The target is the reverse transcriptase zinc-binding domain-containing protein from Rhododendron griersonianum.

Target sequence: MRIGIIHQQHQALCKFCGETLESIDHSFLFCQPVWNVWCEILDWWGIQWVTPSSVSGLINWWLSYRQKQKVKVIWDCIPFAVLWSLWRMRNEHTFQNKVLNWNEVVELIKLRIAFWVKSKWFESDYSITDFIYRLRSIILAS

Starting nanobody, numbered sequentially along the chain: QVQLQESGGGLVQPGGSLRLSCAASGTIADDNILGWYRQAPGKERELVASIYKVDTSLYAESVEGRFTISRDNVKNTLYLQMNSLKPEDTAMYYCRDFENQSWGQGTQVTVSS

This is the structural model for those sequences.
Amino acid sequence: MRIGIIHQQHQALCKFCGETLESIDHSFLFCQPVWNVWCEILDWWGIQWVTPSSVSGLINWWLSYRQKQKVKVIWDCIPFAVLWSLWRMRNEHTFQNKVLNWNEVVELIKLRIAFWVKSKWFESDYSITDFIYRLRSIILAS
Amino acid sequence: QVQLQESGGGLVQPGGSLRLSCAASGTIADDNILGWYRQAPGKERELVASIYKVDTSLYAESVEGRFTISRDNVKNTLYLQMNSLKPEDTAMYYCRDFENQSWGQGTQVTVSS
Repeated sequence: MRIGIIHQQHQALCKFCGETLESIDHSFLFCQPVWNVWCEILDWWGIQWVTPSSVSGLINWWLSYRQKQKVKVIWDCIPFAVLWSLWRMRNEHTFQNKVLNWNEVVELIKLRIAFWVKSKWFESDYSITDFIYRLRSIILAS
Repeated sequence: QVQLQESGGGLVQPGGSLRLSCAASGTIADDNILGWYRQAPGKERELVASIYKVDTSLYAESVEGRFTISRDNVKNTLYLQMNSLKPEDTAMYYCRDFENQSWGQGTQVTVSS
């Protein structure tokens, strides 16, 4: 029993909270500031969700979600943009000593998505202001 | 931690032009998302323009066609060229590196006759 505990204690703690063993599901879904990011992203789209049990379950649910075809390309890239942004934050904090700042991280994620889908979205007559601040209204009207 | 400093603001008449600069104290990675915000008195801060790499930019509708964001990676400097200025453009302008979540201290732009 203690040998297993000793082996697990050599694993790194979550780089975001420093309190729980790092794992994909804790660090990229259930860690409290990370969880808040996912909730803000879903609120941006006006969707309430049932808590997934894992990152894998989150991605499966997300890609299976029936989204309007006009915005599906944006919708499908969101979980990967969130995960990539969190991974970048973790690594820059861990290896470059950058301070974790959860304020405005959702705005960064929205901008990253906007740039990733620029040729498919902004050719359709919507501005960056519409994308960042009014997306729920645009989706409901379409 | 990279520090940002804006300059180039001032008083200008409607229809005039200004060029804002944002100097960084160190190297900013090519794939960082950078941008300009503005905040008018009594209003919320709003995104004006954003740039990804040297050649991909997005603009608020209120400034598209009049403002141009650009970046010089050698000088580590972000620019906002503002043409055809209107009184509604009066605000404190801030540059930002979104990837490092850094803000400048701002530069005032005032457009009035």

Every structure and every effect on binding described here comes from computation, not experiment.

## Variant 1: L58M and F98L

The binder's Leu58, in CDR2, rests against the target's Ala114, Phe115, Lys118, Phe122 and Ile128. Its Phe98, in CDR3, touches the target's Leu111. In simulations of the complex, the variant with L58M and F98L is predicted to bind more favorably than the starting design, and it becomes the reference.

Met58 keeps the same partners, while Leu98 reaches Leu108 as well as Leu111. A branched aliphatic side chain may fit these helical leucines better than a flat ring, though the gain cannot be assigned to either edit alone.

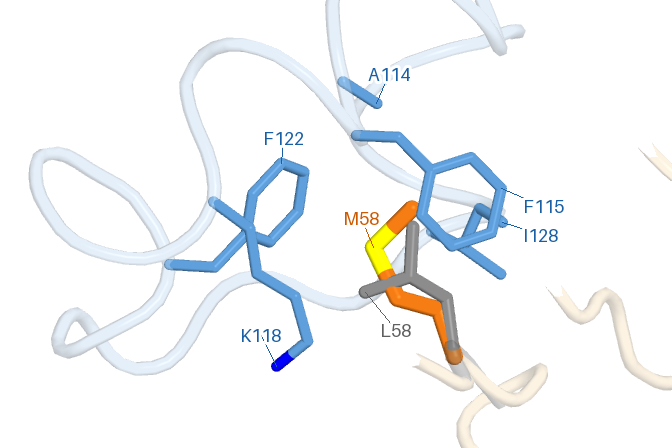
L58M beside the target's Ala114, Phe115, Lys118, Phe122 and Ile128, with the old side chain gray, the new one orange and target residues blue. In every panel, a dashed line is a polar contact in that particular model; the description keeps to bonds found in a majority of the models.

## Variant 2: E99T

The binder's Glu99, in CDR3, forms salt bridges with the target's Arg88 and Arg112 and lies against Arg88 and Leu108. Introducing E99T is predicted to lower binding, so the reference stands.

Thr99 only grazes these residues and the target's Lys98. A short, neutral side chain cannot pair with two positive charges, which probably explains the loss.

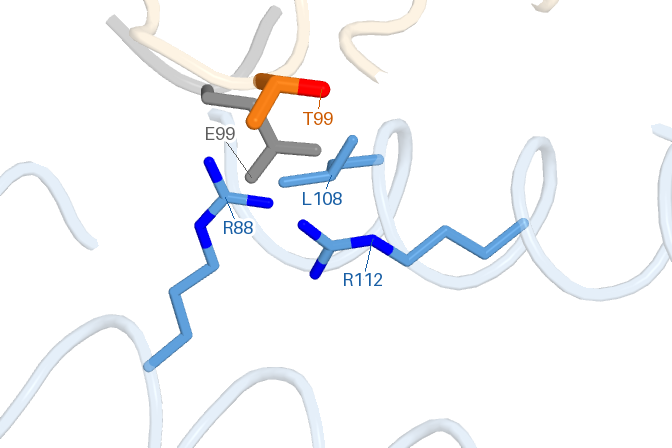
E99T near the target's Arg88, Leu108 and Arg112.

## Variant 3: Y52F

The binder's Tyr52, in CDR2, leans on the target's Phe115. Given Y52F, which removes its hydroxyl, the variant is expected to roughly equal the reference in binding. Tyr52 is kept.

Phe52 meets Phe115 just as tyrosine does, suggesting that the ring supplies the useful contact in this design.

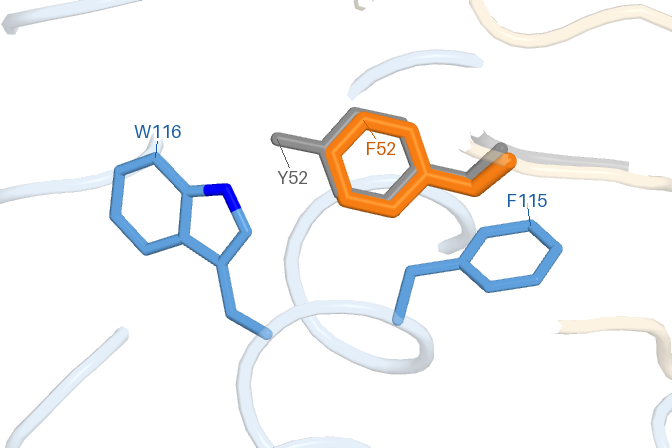
Y52F near the target's Phe115 and Trp116.

## Variant 4: D31L

The binder's Asp31, in CDR1, makes a salt bridge with the target's Arg88. D31L makes predicted binding much weaker, and the edit is dropped.

The variant has no reliable modelled pose, so its contacts cannot be read. Leucine is close to aspartate in shape but carries no charge, making the lost pairing with Arg88 a likely cause.

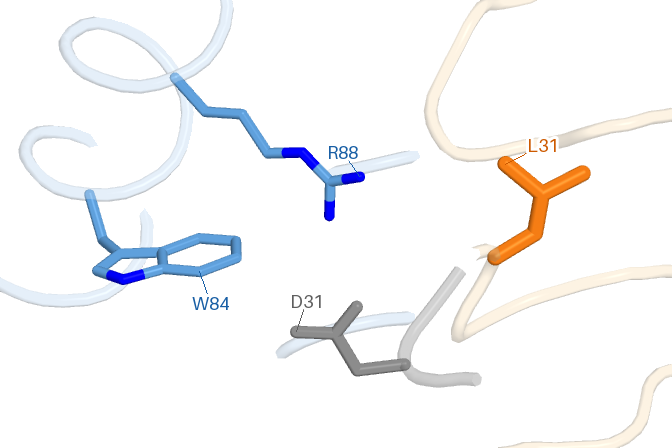
D31L near the target's Trp84 and Arg88, with the variant laid onto the reference pose.

## Variant 5: L98D

The binder's Leu98 sits against the target's Leu108 and Leu111. In simulations, the L98D variant is predicted to bind less favorably than the reference, which keeps its leucine.

The nanobody adopts a different pose. Asp98 now touches the target's Ser127 and Ile128, and hydrogen bonds to Thr129 and to the backbone of Ile128 and Thr129. A carboxylate probably suits the two leucines poorly, and its new polar contacts do not appear to compensate.

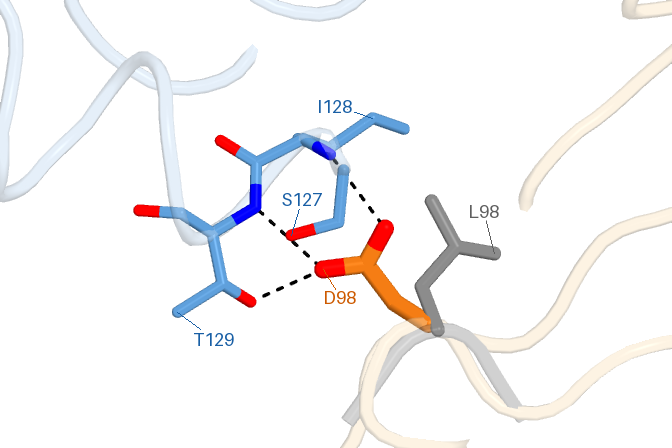
L98D near the target's Ser127, Ile128 and Thr129, with the reference binder laid onto the new pose.

## Variant 6: S50E

The binder's Ser50, a small CDR2 residue, lies against the target's Phe115. Introducing S50E is predicted to lower binding sharply, and serine stays.

No dependable pose emerges. Glutamate would bring both extra length and a charge to a nonpolar surface, and either could be hard to accommodate.

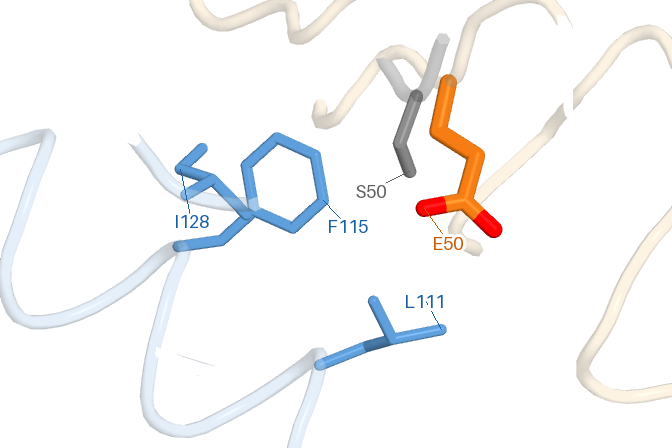
S50E near the target's Leu111, Phe115 and Ile128.

## Variant 7: L98R

The binder's Leu98, which covers the target's Leu108 and Leu111, becomes a long, positively charged residue. Given L98R, the variant is expected to fall far short of the reference, and it is set aside.

Its placement on the target is uncertain. Since aspartate also fares poorly here, this leucine surface seems to disfavor charge of either sign. The target's nearby arginines may further repel Arg98.

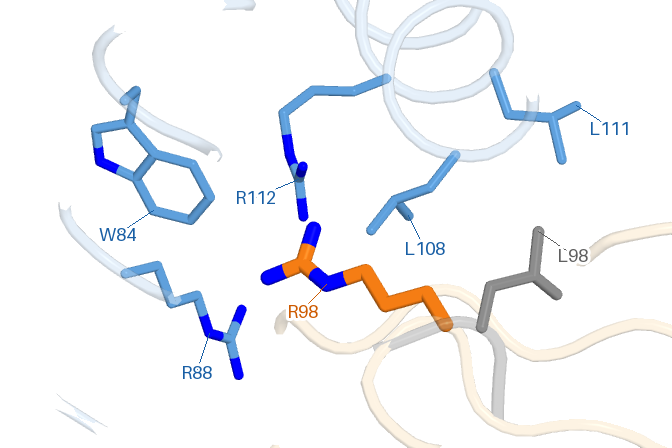
L98R near the target's Trp84, Arg88, Leu108, Leu111 and Arg112, with the variant laid onto the reference pose.

## Variant 8: D31G and L98M

The binder's Asp31 pairs with the target's Arg88, and its Leu98 touches Leu108 and Leu111. Together, D31G and L98M make predicted binding weaker, so neither is kept.

Gly31 hardly reaches Arg88, and Met98 holds Leu111 but loses Leu108. Each edit gives up a contact, and either or both could account for the decline.

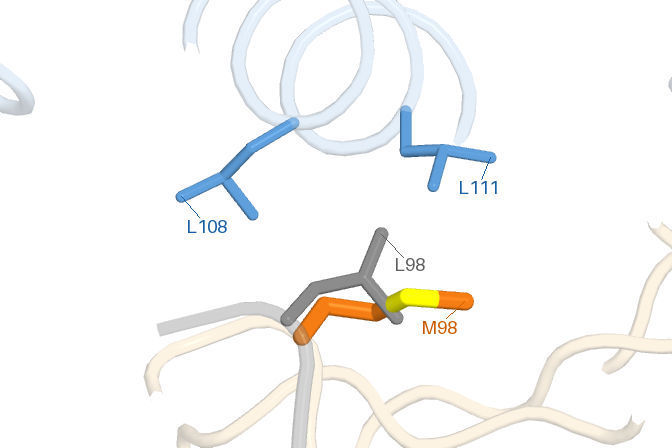
L98M near the target's Leu108 and Leu111.

## Variant 9: D31Q and I33R

Both edits fall in CDR1. The binder's Asp31 bridges to the target's Arg88, while its Ile33 nestles among Leu108, Leu111, Arg112 and Phe115. The variant with D31Q and I33R is computed to bind far less favorably than the reference and is discarded.

There is no trustworthy pose to inspect. Glutamine removes the charge facing Arg88, and arginine would put a positive charge into a largely nonpolar site beside Arg112. Both are plausible liabilities.

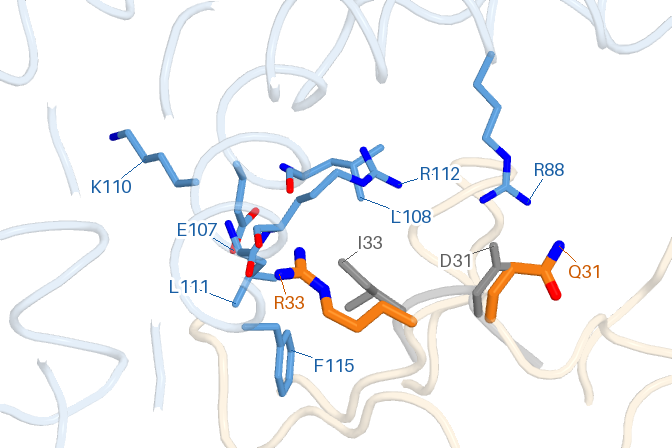
I33R and D31Q near the target's Arg88, Leu108, Leu111, Arg112 and Phe115, with the variant laid onto the reference pose.

## Variant 10: I33E

The binder's Ile33 contacts three hydrophobic target residues, Leu108, Leu111 and Phe115, along with the charged Arg112. Introducing I33E is predicted to lower binding greatly, leaving the reference unchanged.

The complex again lacks a well-defined pose. Glutamate could in principle pair with Arg112, but losing isoleucine's fit and burying a charge among the other three residues probably costs more.

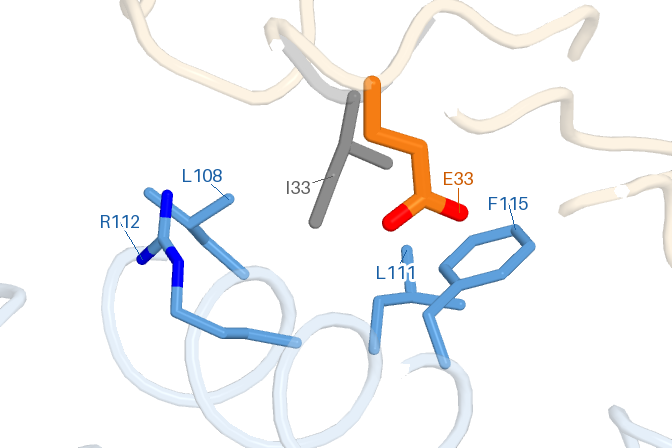
I33E near the target's Leu108, Leu111, Arg112 and Phe115, with the variant laid onto the reference pose.

## Variant 11: T56V and R96F

The binder's Thr56, in CDR2, touches the target's Phe115 and Lys118. Its Arg96, in CDR3, forms a salt bridge with the target's Glu104. Given T56V and R96F, the variant is expected to fall well short of the reference, and both edits are dropped.

No reliable pose is found. Phenylalanine cannot maintain the salt bridge, while valine swaps a hydroxyl for a methyl group. The lost charge is the larger chemical change, but this pair does not separate the two effects.

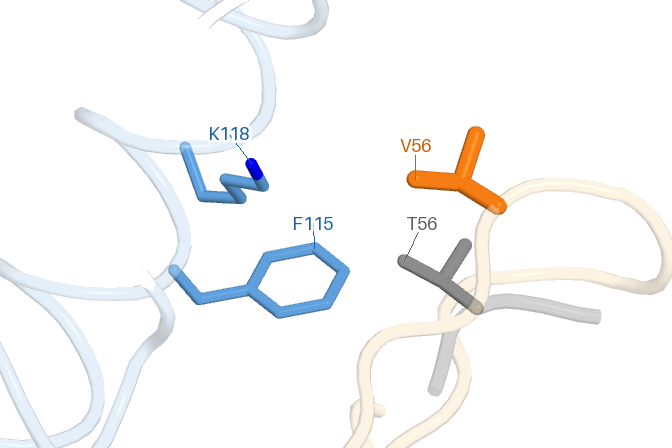
T56V near the target's Phe115 and Lys118.

## Variant 12: E99Y

The binder's Glu99 pairs with the target's Arg88 and Arg112 and also touches Leu108. E99Y makes predicted binding much weaker, and the reference keeps its glutamate.

Tyr99 lies against the target's Trp84, Arg88, Leu108 and Arg112, and hydrogen bonds to Arg112, but both salt bridges are gone. As with threonine, missing charge is the likely problem, and broader contact does not make up for it.

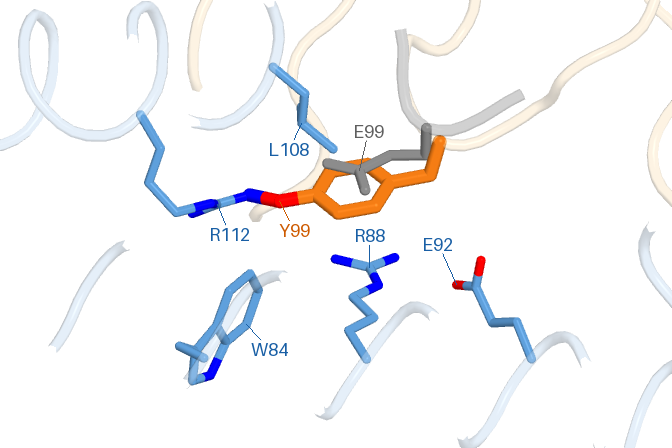
E99Y near the target's Trp84, Arg88, Glu92, Leu108 and Arg112.

## Variant 13: I33L and Q101I

The binder's Ile33 sits among the target's Leu108, Leu111, Arg112 and Phe115. Its Gln101, in CDR3, touches Asn101 in a target loop. In simulations, the variant with I33L and Q101I is predicted to bind much less favorably than the reference, and it is not retained.

Without a dependable pose, contacts cannot explain the result. Position 33 may need isoleucine's particular branching, or the target's asparagine may prefer a polar neighbor.

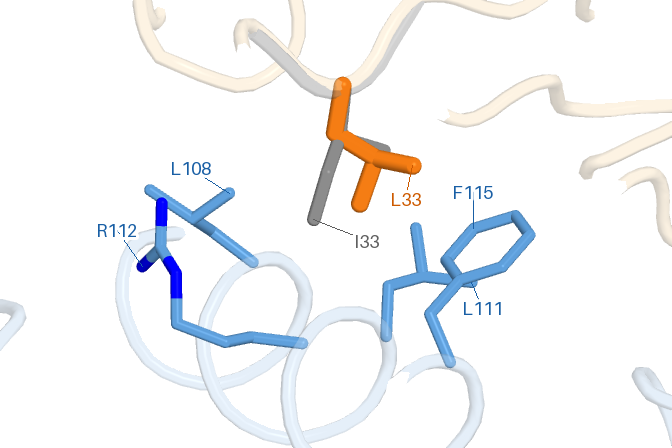
I33L near the target's Leu108, Leu111, Arg112 and Phe115, with the variant laid onto the reference pose.

## Variant 14: T56S

The binder's Thr56 rests on the target's Phe115 and Lys118, and serine differs from it by one methyl group. Introducing T56S is predicted to raise binding, and this variant becomes the reference.

Ser56 keeps Phe115 but no longer touches Lys118. Elsewhere, the binder's framework Glu61 is no longer close to the target's like-charged Asp130. The smaller side chain may allow a shift that eases this repulsion, although the link is indirect.

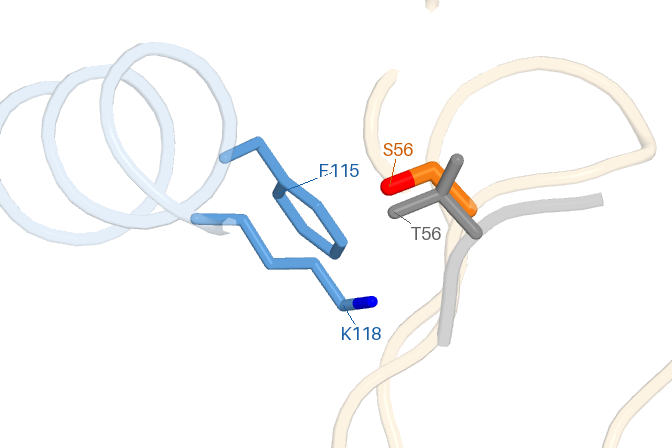
T56S near the target's Phe115 and Lys118.

## Variant 15: E99D

The binder's Glu99 bridges the target's Arg88 and Arg112 while lying against Arg88 and Leu108. Given E99D, the variant is expected to surpass the reference in binding, and it takes over that role.

Asp99 preserves both salt bridges and the Leu108 contact. The binder's Asp31 gains a hydrogen bond to the target's Trp84, and its Tyr52 now touches and hydrogen bonds to Trp116. A hydrogen bond from the binder's Asn100 to the target's Lys98 is lost. The shorter acid may let neighboring loops settle closer while keeping the charge that threonine and tyrosine lack.

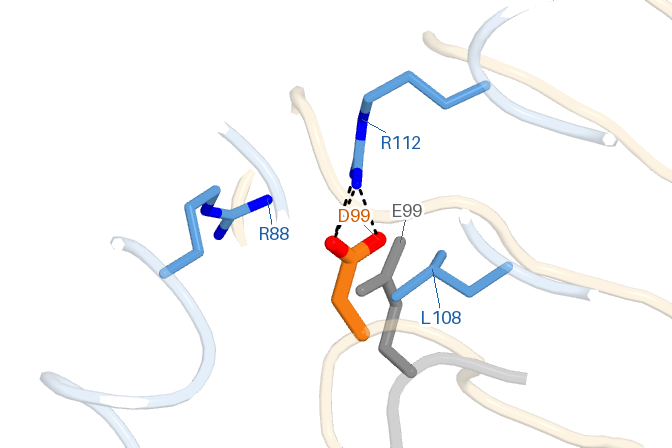
E99D near the target's Arg88, Leu108 and Arg112.

## Variant 16: N32Q and R96G

The binder's Asn32, in CDR1, hydrogen bonds to the target's Arg88. Its Arg96 now forms salt bridges with both Glu104 and Glu107. Together, N32Q and R96G make predicted binding weaker, so the reference stands.

Gln32 only brushes Arg88, and Gly96 has no lasting target contact. The binder's Glu61 gains a salt bridge with the target's Arg134, but other contacts slip, including those of Asp31 with Trp84 and Leu98 with Leu108. Losing polar anchors at both edited sites probably outweighs the gain, though their shares are unknown.

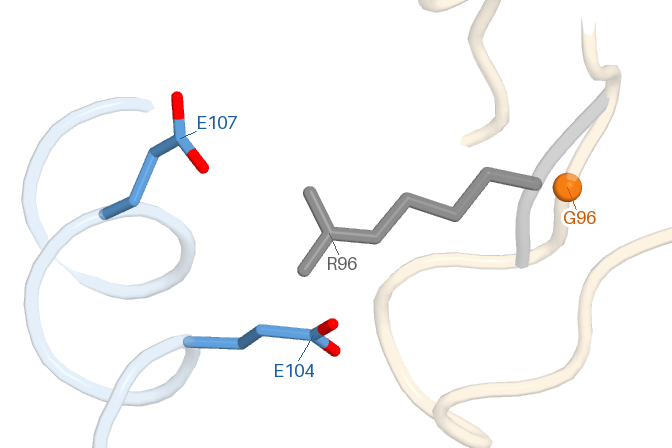
R96G near the target's Glu104 and Glu107.

## Variant 17: L98V and D99I

The binder's Leu98 touches the target's Leu108 and Leu111, while its Asp99 pairs with Arg88 and Arg112 and touches Leu108. The variant with L98V and D99I is computed to bind less favorably than the reference, and neither edit is kept.

Val98 retains both leucines, but Ile99 contacts only Leu108. The binder's Leu47 picks up the target's Tyr133, while Asp31 and Asn32 lose their hydrogen bonds to Trp84 and Arg88. The missing salt bridges fit the pattern of other neutral residues at 99, although valine may contribute.

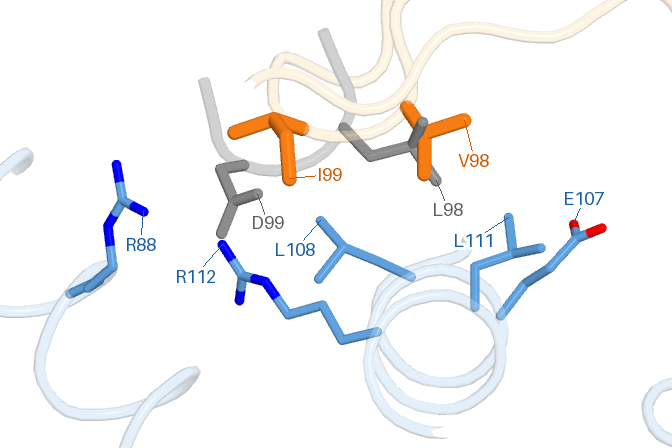
D99I and L98V near the target's Arg88, Glu107, Leu108, Leu111 and Arg112.

## Variant 18: S50W and S56Y

The binder's Ser50 and Ser56 both lie against the target's Phe115, and both become aromatic. Introducing S50W and S56Y is predicted to lower binding substantially, so the serines remain.

Trp50 touches the target's Leu111, Phe115 and Ile132, and Tyr56 touches Phe115 and Ser119. However, the binder's Ile33 loses Leu108, and its framework residues Tyr37 and Leu47 no longer rest on Glu107 and Leu111. The added bulk may wedge the surfaces apart, with either ring potentially responsible.

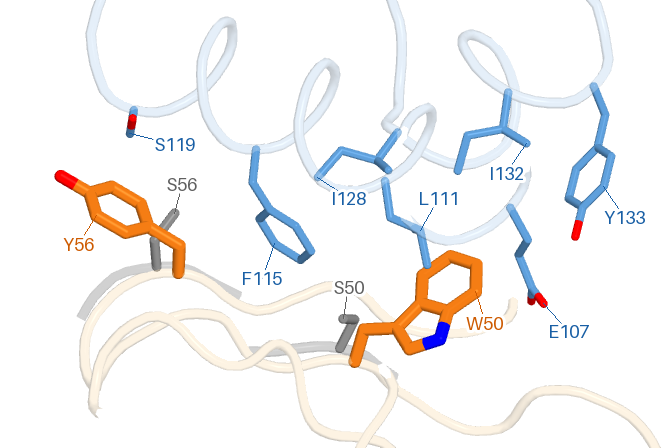
S50W and S56Y near the target's Glu107, Leu111, Phe115, Ser119 and Ile132.

## The resulting design

The best design overall is variant 15, carrying T56S, L58M, F98L and E99D. It is predicted to bind far better than the starting nanobody, with a confidently modelled interface.

Final sequence: QVQLQESGGGLVQPGGSLRLSCAASGTIADDNILGWYRQAPGKERELVASIYKVDSSMYAESVEGRFTISRDNVKNTLYLQMNSLKPEDTAMYYCRDLDNQSWGQGTQVTVSS

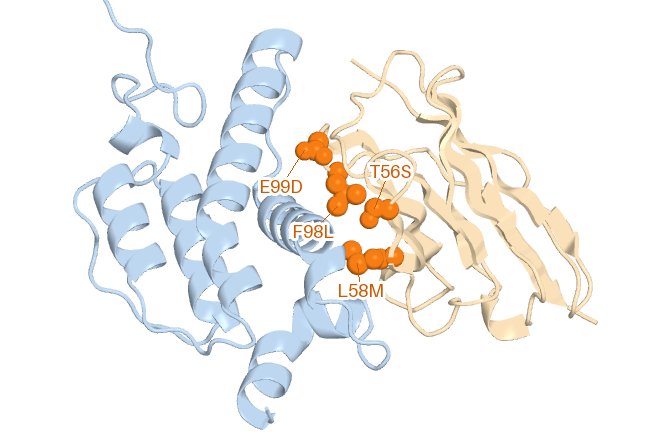
The whole final complex, with the target pale blue, the binder pale orange and side chains that differ from the start as orange spheres.

## What the predictions favor

The predictions favor nonpolar side chains over the target's helical strip of Leu108, Leu111 and Phe115. The binder's Ile33 and Leu98 cover its center, while Leu47 and Met58 extend the contact to the target's Ile128. Around Phe115, they favor small residues at binder positions 50 and 56 and an aromatic ring at 52, whose hydroxyl reaches Trp116 in the final model.

Beside this strip, they favor complementary charges. The target's Arg88 and Arg112 call for an acid at binder position 99, preferably aspartate, and Arg88 also takes Asp31 and a hydrogen bond from Asn32. The target's Glu104 and Glu107 are met by the binder's Arg96, supported by hydrogen bonds from framework Trp103 and Tyr37. The preferences at 32, 58 and 96 are less certain, since those positions change only in paired edits.

The predictions argue against charged replacements at binder positions 33, 50 and 98, neutral ones at 31 and 99, and large rings at 50 and 56 together. On this surface, they favor modest adjustments of shape that preserve the salt bridges over bulky side chains that simply touch more of the target.